# A nanobody against a winged helix-turn-helix protein

The surface this nanobody covers is a patch of helices and loops on a winged helix-turn-helix domain-containing protein from Bacteroidales. The sequence shown may be just one domain of that protein.

Target: MNIQSIGESAGIVWKVLHGDNRKWEYQELKQVTGLRDRELNSAIGWLAREGKIQFDESLNKDKQSLYIELSLYIG

Starting binder: QVQLAETGGGLVQPGGARTLSCAASESISRFPVMGWYRQAPGKPRELVAEIRLSHSETYGDSLKGRFTISRDNAANTVNLQMNNLAPEDTALYYCNAKRYGPGGDRNYWGQGTQVTVSS

Folding the sequences together gives this model.
């Protein structure tokens, strides 16, 4: 895993979010991108640093859920 | 290996209706976009309808209102309801599923189901 592959993974995640602009649960993103956890989390971090996404994390009894969506800001 | 199977085609009278169904070999929750395309003899393949996991729908020009796409997660199918059919709707109808991932974008196609609107 290197900077190039992290950027590629970020592009894949961005394409999914841009193509269907709503909240995406983490496991749902993993299913549709085919990325493993290391790759997916690195991509999310890349997009977060660019300010392109925002998060919502919830704890529901025995289940922790992370939701990701495109940022509301339009630059 | 993803496989898509279309059903519901056949001969129909003008003004009639028909529902096409596309069954997928994997959960349809794995495809950000699924849809229907059609190709009449001697014409290019054209978009009929697409549906996203959010249930957002896109239709080809002048088809909205007559054709309705829907997603049935319980049956694992994507369906196309076609109403008020006319001879110009005669075509081979294909199911399509899109996936994004490492190695690039992928499109999966079914073998197609023929819809023929007789005079």
């Amino acid at each position: 895993m290197n900077i190039q592959s992290i950027g590629e993974s970020a592009g894949i995640v961005w394409k999914v979010l841009h193509g269907d602009n709503r909240k995406w649960e983490y496991q749902e993103l993993k299913q549709v991108t085919g990325l493993r956890d290391r790759e997916l989390n690195s991509a999310i971090g890349w997009l977060a640093r660019e300010g392109k996404i925002q998060f919502d994390e919830s704890l529901n009894k025995d289940k922790q859920s992370l939701y990701i969506e495109l940022s509301l800001y339009i630059g | 290996q993803v496989q898509l199977a279309e059903t519901g085609g056949g001969l129909v009278q003008p003004g009639g209706a028909r529902t096409l169904s596309c069954a997928a070999s994997e959960s349809i929750s794995r495809f950000p976009v699924m849809g229907w395309y059609r190709q009449a003899p001697g014409k290019p393949r054209e978009l009929v309808a697409e549906i996203r996991l959010s249930h957002s729908e896109t239709y080809g020009d002048s088809l909205k209102g007559r054709f309705t796409i829907s997603r049935d997660n319980a049956a694992n199918t994507v369906n196309l309801q076609m109403n008020n059919l006319a001879p110009e709707d005669t075509a081979l109808y294909y199911c399509n599923a899109k996936r994004y991932g490492p190695g690039g974008d992928r499109n999966y196609w079914g073998q197609g189901t023929q819809v023929t609107v007789s005079s």

Every structure and binding effect here is computed, not observed. Residues are numbered sequentially along each chain, without an antibody numbering scheme, and CDR1, CDR2 and CDR3 are the binder's variable loops.

Each step makes one or more substitutions in the binder and is compared with the running best. At first that is the starting design, which has no reliably modelled position on the target, so its contacts cannot be assigned.

## Across the binder's three loops

Problem 1. Y100→F removes the hydroxyl from an aromatic ring in CDR3. What is the verdict?

Solution. Neutral: predicted binding is about the same, and the starting design stays. The variant's position is also uncertain, but the result suggests that the hydroxyl contributes little here.

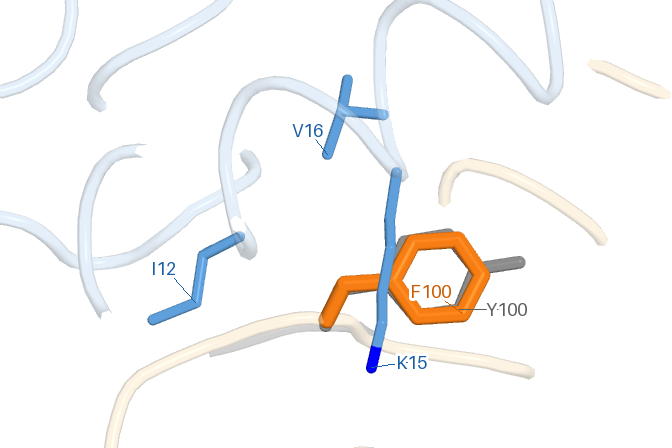
Binder Y100→F with target I12, K15 and V16, showing the old side chain in gray, the new one in orange and target residues in blue. Dashes in these pictures mark polar contacts in a single prediction; the text follows the consensus of the predictions, so the two can differ.

Problem 2. R52→H replaces a long, positive CDR2 side chain with a shorter, mostly neutral ring. Should this variant bind worse than the running best?

Solution. Yes, it is predicted to bind worse. Neither version settles reliably on the target, so no particular contact can be blamed.

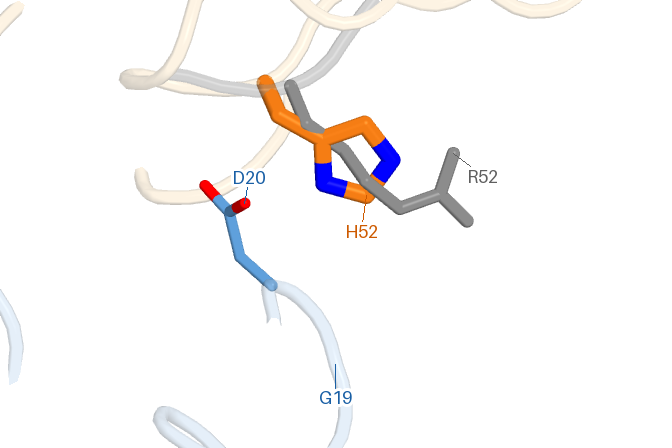
Binder R52→H with target G19 and D20.

Problem 3. R30→M in CDR1, L53→F in CDR2 and R99→Y in CDR3 remove two positive charges and add two aromatic rings. Do they make the binder less effective?

Solution. Yes, less effective in the prediction. The added hydrophobic surface yields no dependable pose, and the three effects cannot be separated.

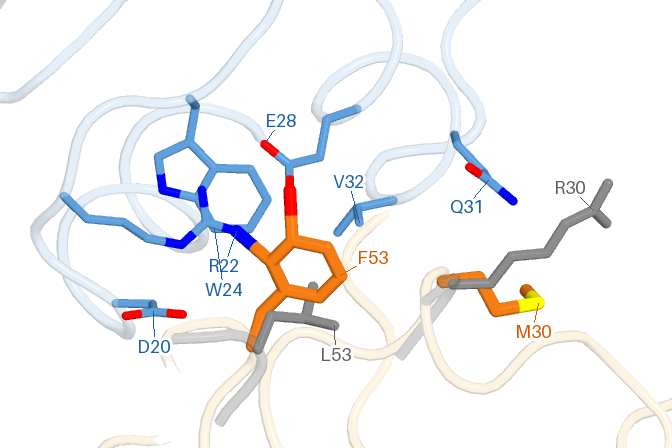
Binder L53→F and R30→M with target D20, R22, W24, E28, Q31 and V32.

Problem 4. R30→S puts a small polar residue in place of the CDR1 arginine. What does it do to the interaction?

Solution. It is expected to loosen it. Serine gives up both reach and charge, but with the complex unresolved it is unclear whether either matters.

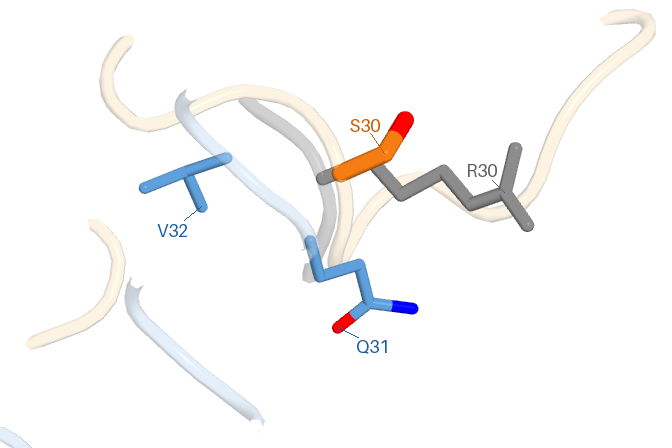
Binder R30→S with target Q31 and V32.

Problem 5. P32→Y swaps a CDR1 proline for a large aromatic residue, while L53→Q and S54→D make CDR2 more polar. What is the verdict?

Solution. Unfavourable, with weaker predicted binding. Shape, flexibility and charge all change together, and no trustworthy contacts emerge to tell them apart.

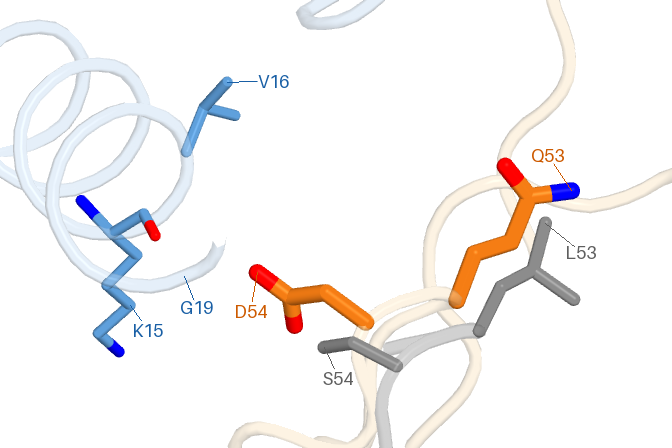
Binder L53→Q and S54→D with target K15, V16 and G19, the old binder laid onto the new pose.

Problem 6. R52→I in CDR2 comes with Y100→N and G101→D in CDR3, removing a positive charge and a ring and adding a negative charge. Should this variant bind worse?

Solution. Yes, the prediction is worse than for the running best. Its placement remains uncertain, and no single substitution can be held responsible.

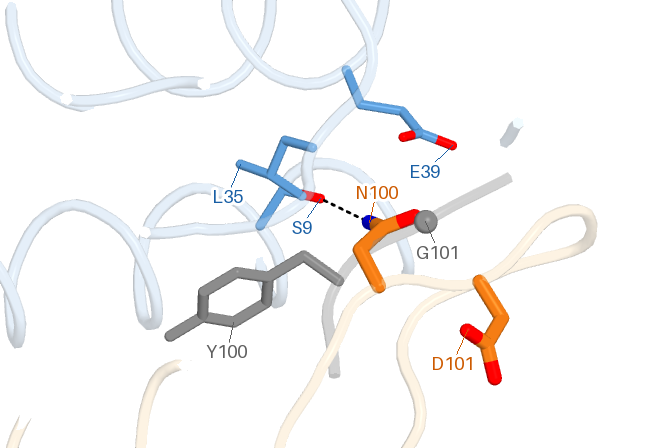
Binder Y100→N and G101→D with target S9, L35 and E39, the old binder laid onto the new pose.

Problem 7. S29→K adds a positive charge to CDR1, L53→F enlarges a CDR2 side chain, and R99→L removes a charge from CDR3. Is the binder less effective?

Solution. Yes, computed binding is weaker, again without a credible pose. Like step 3, this step has L53→F and loses R99, which casts suspicion on both changes but isolates neither.

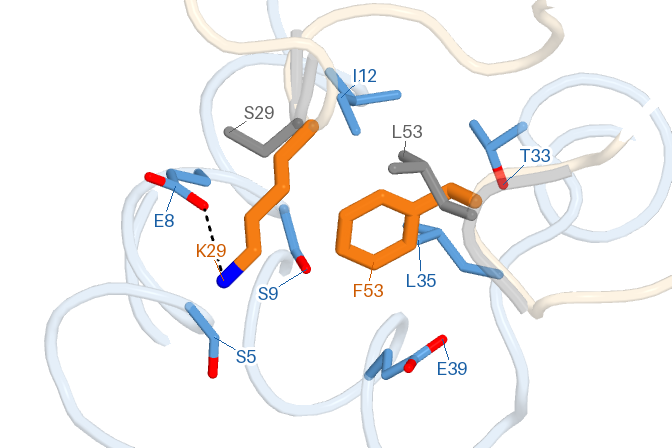
Binder L53→F and S29→K with target S5, E8, S9, I12, T33, L35 and E39, the old binder laid onto the new pose.

## Individual positions in CDR3 and CDR2

Problem 8. D105→Y exchanges a small acidic CDR3 residue for a bulky aromatic one. What happens to the interaction?

Solution. It is predicted to loosen. The lost charge or the added bulk could be the cause, and the model is too uncertain to say which.

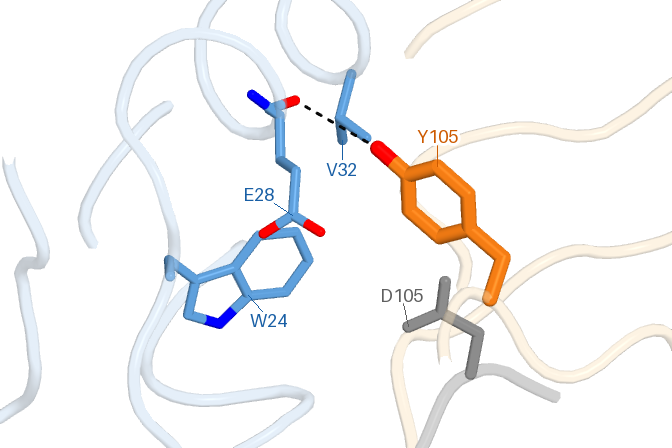
Binder D105→Y with target W24, E28 and V32, the old binder laid onto the new pose.

Problem 9. Y100→P replaces the CDR3 tyrosine with a residue that restricts the backbone. What is the verdict?

Solution. Unfavourable: modelled binding weakens, with no reliable contacts to inspect. Since phenylalanine is tolerated, the position may need an aromatic ring or a backbone free of proline's constraint.

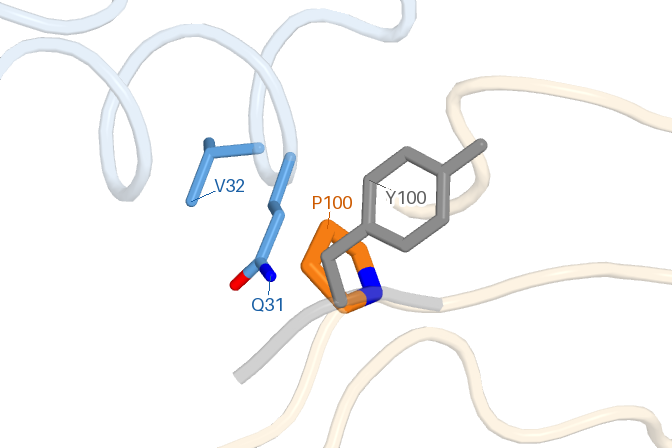
Binder Y100→P with target Q31 and V32, the old binder laid onto the new pose.

Problem 10. R52→L makes this CDR2 position purely hydrophobic. Should the variant bind worse than the running best?

Solution. Yes, it is expected to. Leucine cannot form side-chain hydrogen bonds, but polar histidine also falls short, and the unsettled pose offers no explanation.

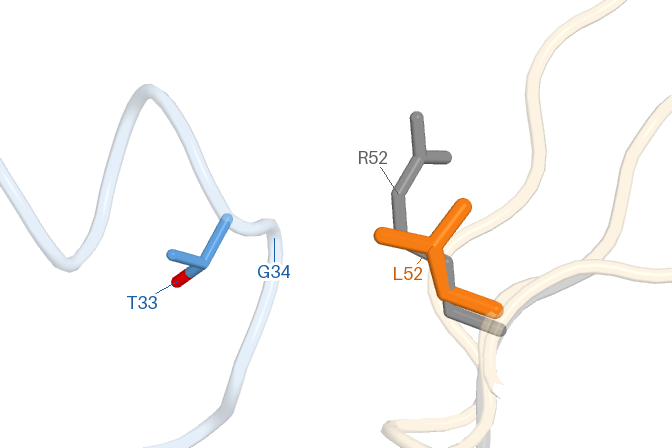
Binder R52→L with target T33 and G34, the old binder laid onto the new pose.

Problem 11. L53→R turns a hydrophobic CDR2 residue into a long, charged one. Does that make the binder less effective?

Solution. Yes, by the prediction. Leucine's compact, nonpolar shape may be useful, though there is no firm structure to confirm it.

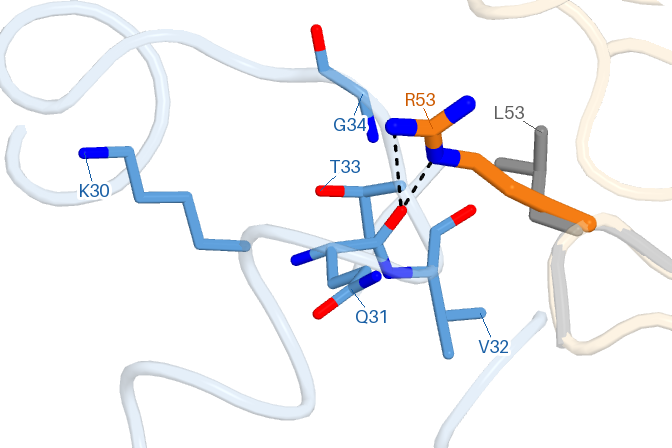
Binder L53→R with target K30, Q31, V32, T33 and G34, the old binder laid onto the new pose.

Problem 12. S54→Q lengthens a polar CDR2 side chain. What does this do to the interaction?

Solution. The computed interaction loosens, and the starting design remains the running best. Both residues can form hydrogen bonds, so size may be the issue, but the binder's position is still in doubt.

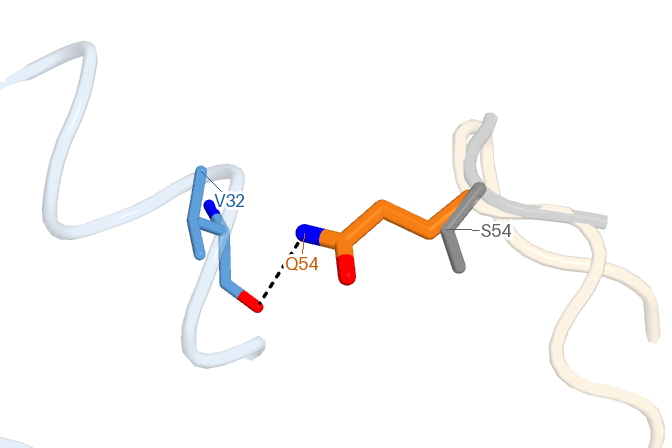
Binder S54→Q with target V32, the old binder laid onto the new pose.

## CDR1 and its neighbours

Problem 13. P32→L replaces the CDR1 proline, which has no assignable contacts, with a branched hydrophobic residue. What is the verdict?

Solution. Favourable: predicted binding improves, and P32→L is carried forward. The binder now has a credible pose, with its L32 resting against target V16, G19, D20 and W24.

Valine and tryptophan offer nonpolar surface, while glycine, having no side chain, lets a neighbour approach the helix closely. Leucine probably fills this space better than proline, although freeing the loop's backbone may also help.

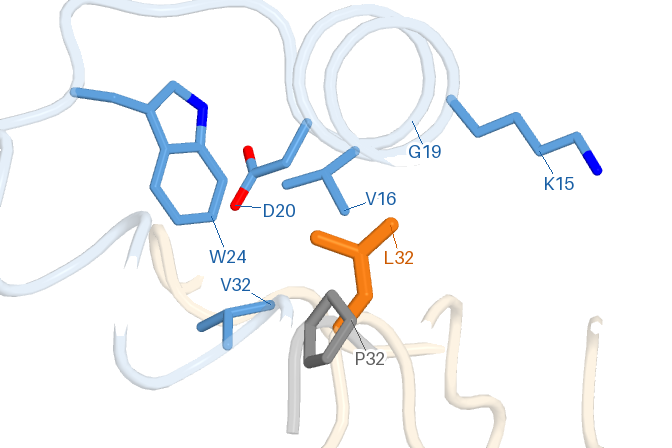
Binder P32→L with target K15, V16, G19, D20, W24 and V32.

Problem 14. L32→F, L53→Y and G101→H put a ring into each loop. Binder L32 lies against target V16, G19, D20 and W24. Binder L53 packs against target W24 and V32, and its backbone hydrogen-bonds to target D20. Binder G101 only grazes target I12 and T33. Should this variant bind worse?

Solution. Yes, far worse in the prediction, and the reliable pose is lost. Both leucines touch target W24, so enlarging them together may crowd that surface. The histidine could also contribute, since none of the three is tested alone.

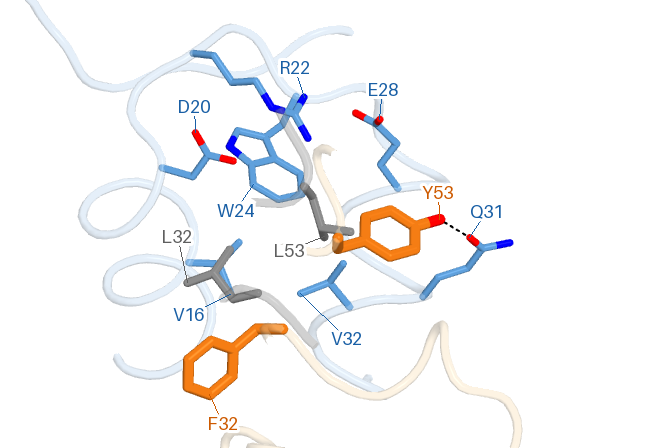
Binder L53→Y and L32→F with target V16, D20, R22, W24, E28, Q31 and V32.

Problem 15. R30→L removes a CDR1 arginine that lies against target Q31 and hydrogen-bonds to its backbone. Is the binder less effective?

Solution. No, it is predicted to be more effective, and R30→L joins P32→L in the running best. The leucine keeps the packing against target Q31 and gives up the hydrogen bond.

The contacts alone do not explain the gain. Leucine may cover the glutamine's carbon chain without the cost of immobilising a long, charged residue. Serine, tried in the starting design, may be too small to do the same.

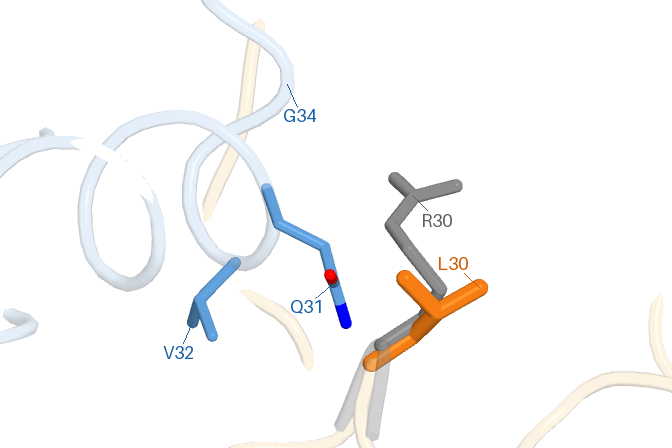
Binder R30→L with target Q31, V32 and G34.

## Around target K15 and D20

Problem 16. Y100→F is tried on the current running best, where this CDR3 tyrosine leans against target K15. What does it do to the interaction?

Solution. Nothing notable: the predicted interaction holds, and the running best keeps its tyrosine. Phenylalanine makes the same contact with target K15. Lysine's side chain is largely hydrocarbon, so the ring probably does the work, consistent with steps 1 and 9.

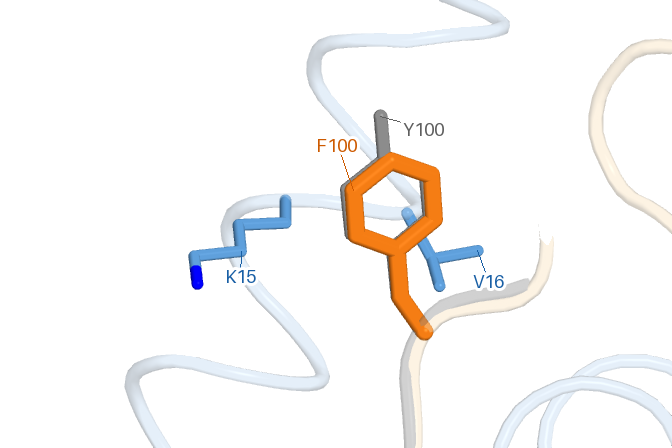
Binder Y100→F with target K15 and V16.

Problem 17. S54→H replaces a CDR2 serine that hydrogen-bonds to target D20 through both its backbone and its side chain. What is the verdict?

Solution. Strongly unfavourable: predicted binding is far weaker, and the binder no longer docks convincingly. Serine's short side chain probably lets its hydroxyl and backbone reach the aspartate together. A larger residue would disturb that geometry, which also fits the result for glutamine in step 12.

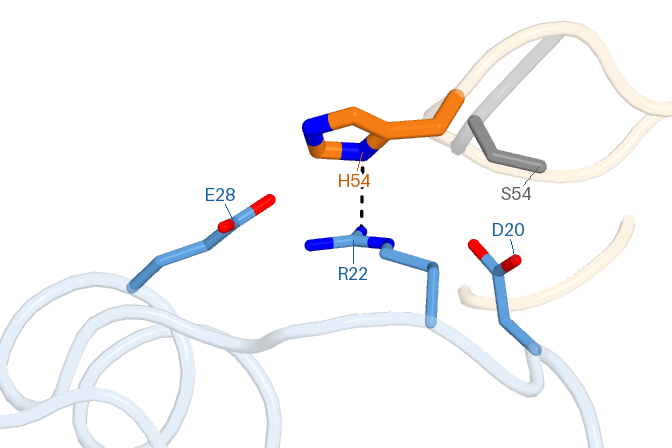
Binder S54→H with target D20, R22 and E28.

Problem 18. L53→M unbranches the CDR2 residue that sits against target W24 and V32 and hydrogen-bonds through its backbone to target D20. Should this variant bind worse?

Solution. Yes, it is expected to bind worse, so leucine stays. Methionine keeps all the same contacts, which therefore do not explain the difference. Leucine's branched, less flexible side chain may simply fit this surface more snugly.

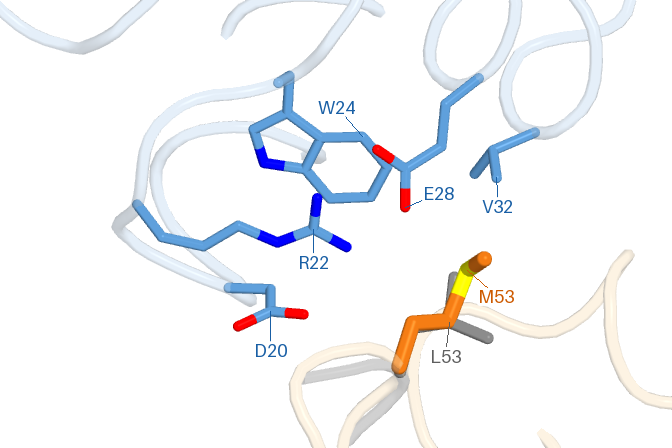
Binder L53→M with target D20, R22, W24, E28 and V32.

Problem 19. V33→I, R52→N and G101→R change all three loops. Binder V33 has no steady contact with the target. Binder R52 hydrogen-bonds to the backbone of target G19 and rests on target D20, while binder G101 just brushes target I12 and T33. Is the binder less effective?

Solution. No, it is predicted to be more effective, and all three substitutions are kept. Each new residue has the same contacts as its predecessor, with asparagine preserving the hydrogen bond to target G19.

The differences lie elsewhere. Binder R99 gains a hydrogen bond to the backbone of target V32, binder Y100 reaches target V16, and binder P102 shifts from target G34 to I12. Binder L32 stops packing against target D20, as does binder D105 against target K15. This suggests that CDR3 seats itself differently, but no single substitution can take the credit.

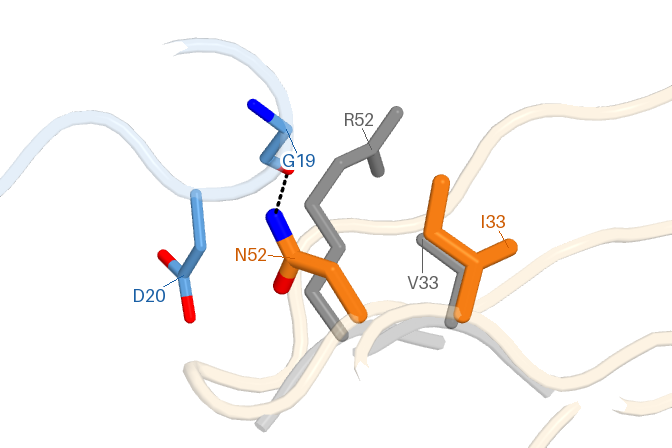
Binder R52→N and V33→I with target G19 and D20.

## The whole interface

The best design overall carries R30→L, P32→L, V33→I, R52→N and G101→R. It is predicted to bind far better than the starting design, although its modelled interface is only moderately certain.

Final binder: QVQLAETGGGLVQPGGARTLSCAASESISLFLIMGWYRQAPGKPRELVAEINLSHSETYGDSLKGRFTISRDNAANTVNLQMNNLAPEDTALYYCNAKRYRPGGDRNYWGQGTQVTVSS

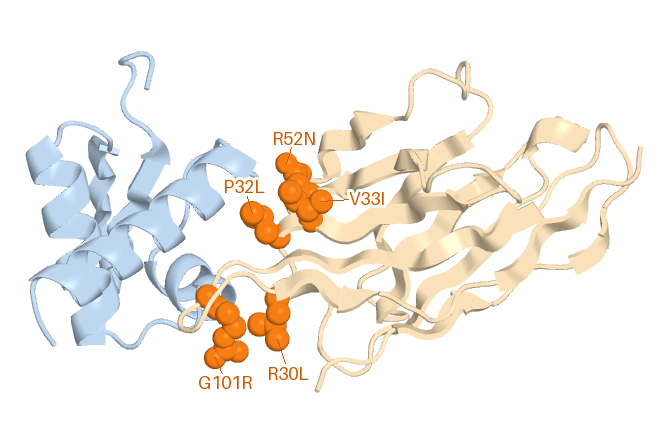
The final complex, with the target in pale blue, the binder in pale orange and the side chains that differ from the start as orange spheres.

The predictions favour medium-sized, branched hydrophobic residues at the centre. Binder L32 covers target V16, G19 and W24, and binder L53 covers target W24 and V32. Nearby, binder L30 is preferred to arginine against target Q31.

At target G19 and D20, the model favours precisely placed hydrogen-bond donors. Binder S54 engages the aspartate with both hydroxyl and backbone. Binder N52 reaches the glycine's backbone, as arginine does, though asparagine is never tested alone.

CDR3 supplies the rest. Binder Y100 lies on target K15 and V16, and phenylalanine serves about equally where tried. Binder R99 hydrogen-bonds to the backbone of target Q31 and V32, binder P102 packs against target I12 and L35, and binder D105 forms a salt bridge with target K15.

The predictions argue against enlarging binder S54, replacing L53 even with methionine, or introducing R52→H, R52→L, R30→S, Y100→P or D105→Y, though the last five are tested only without a reliable pose. Aromatic residues at binder positions 32 and 53 and the loss of binder R99 also look unpromising, on evidence from combined substitutions alone.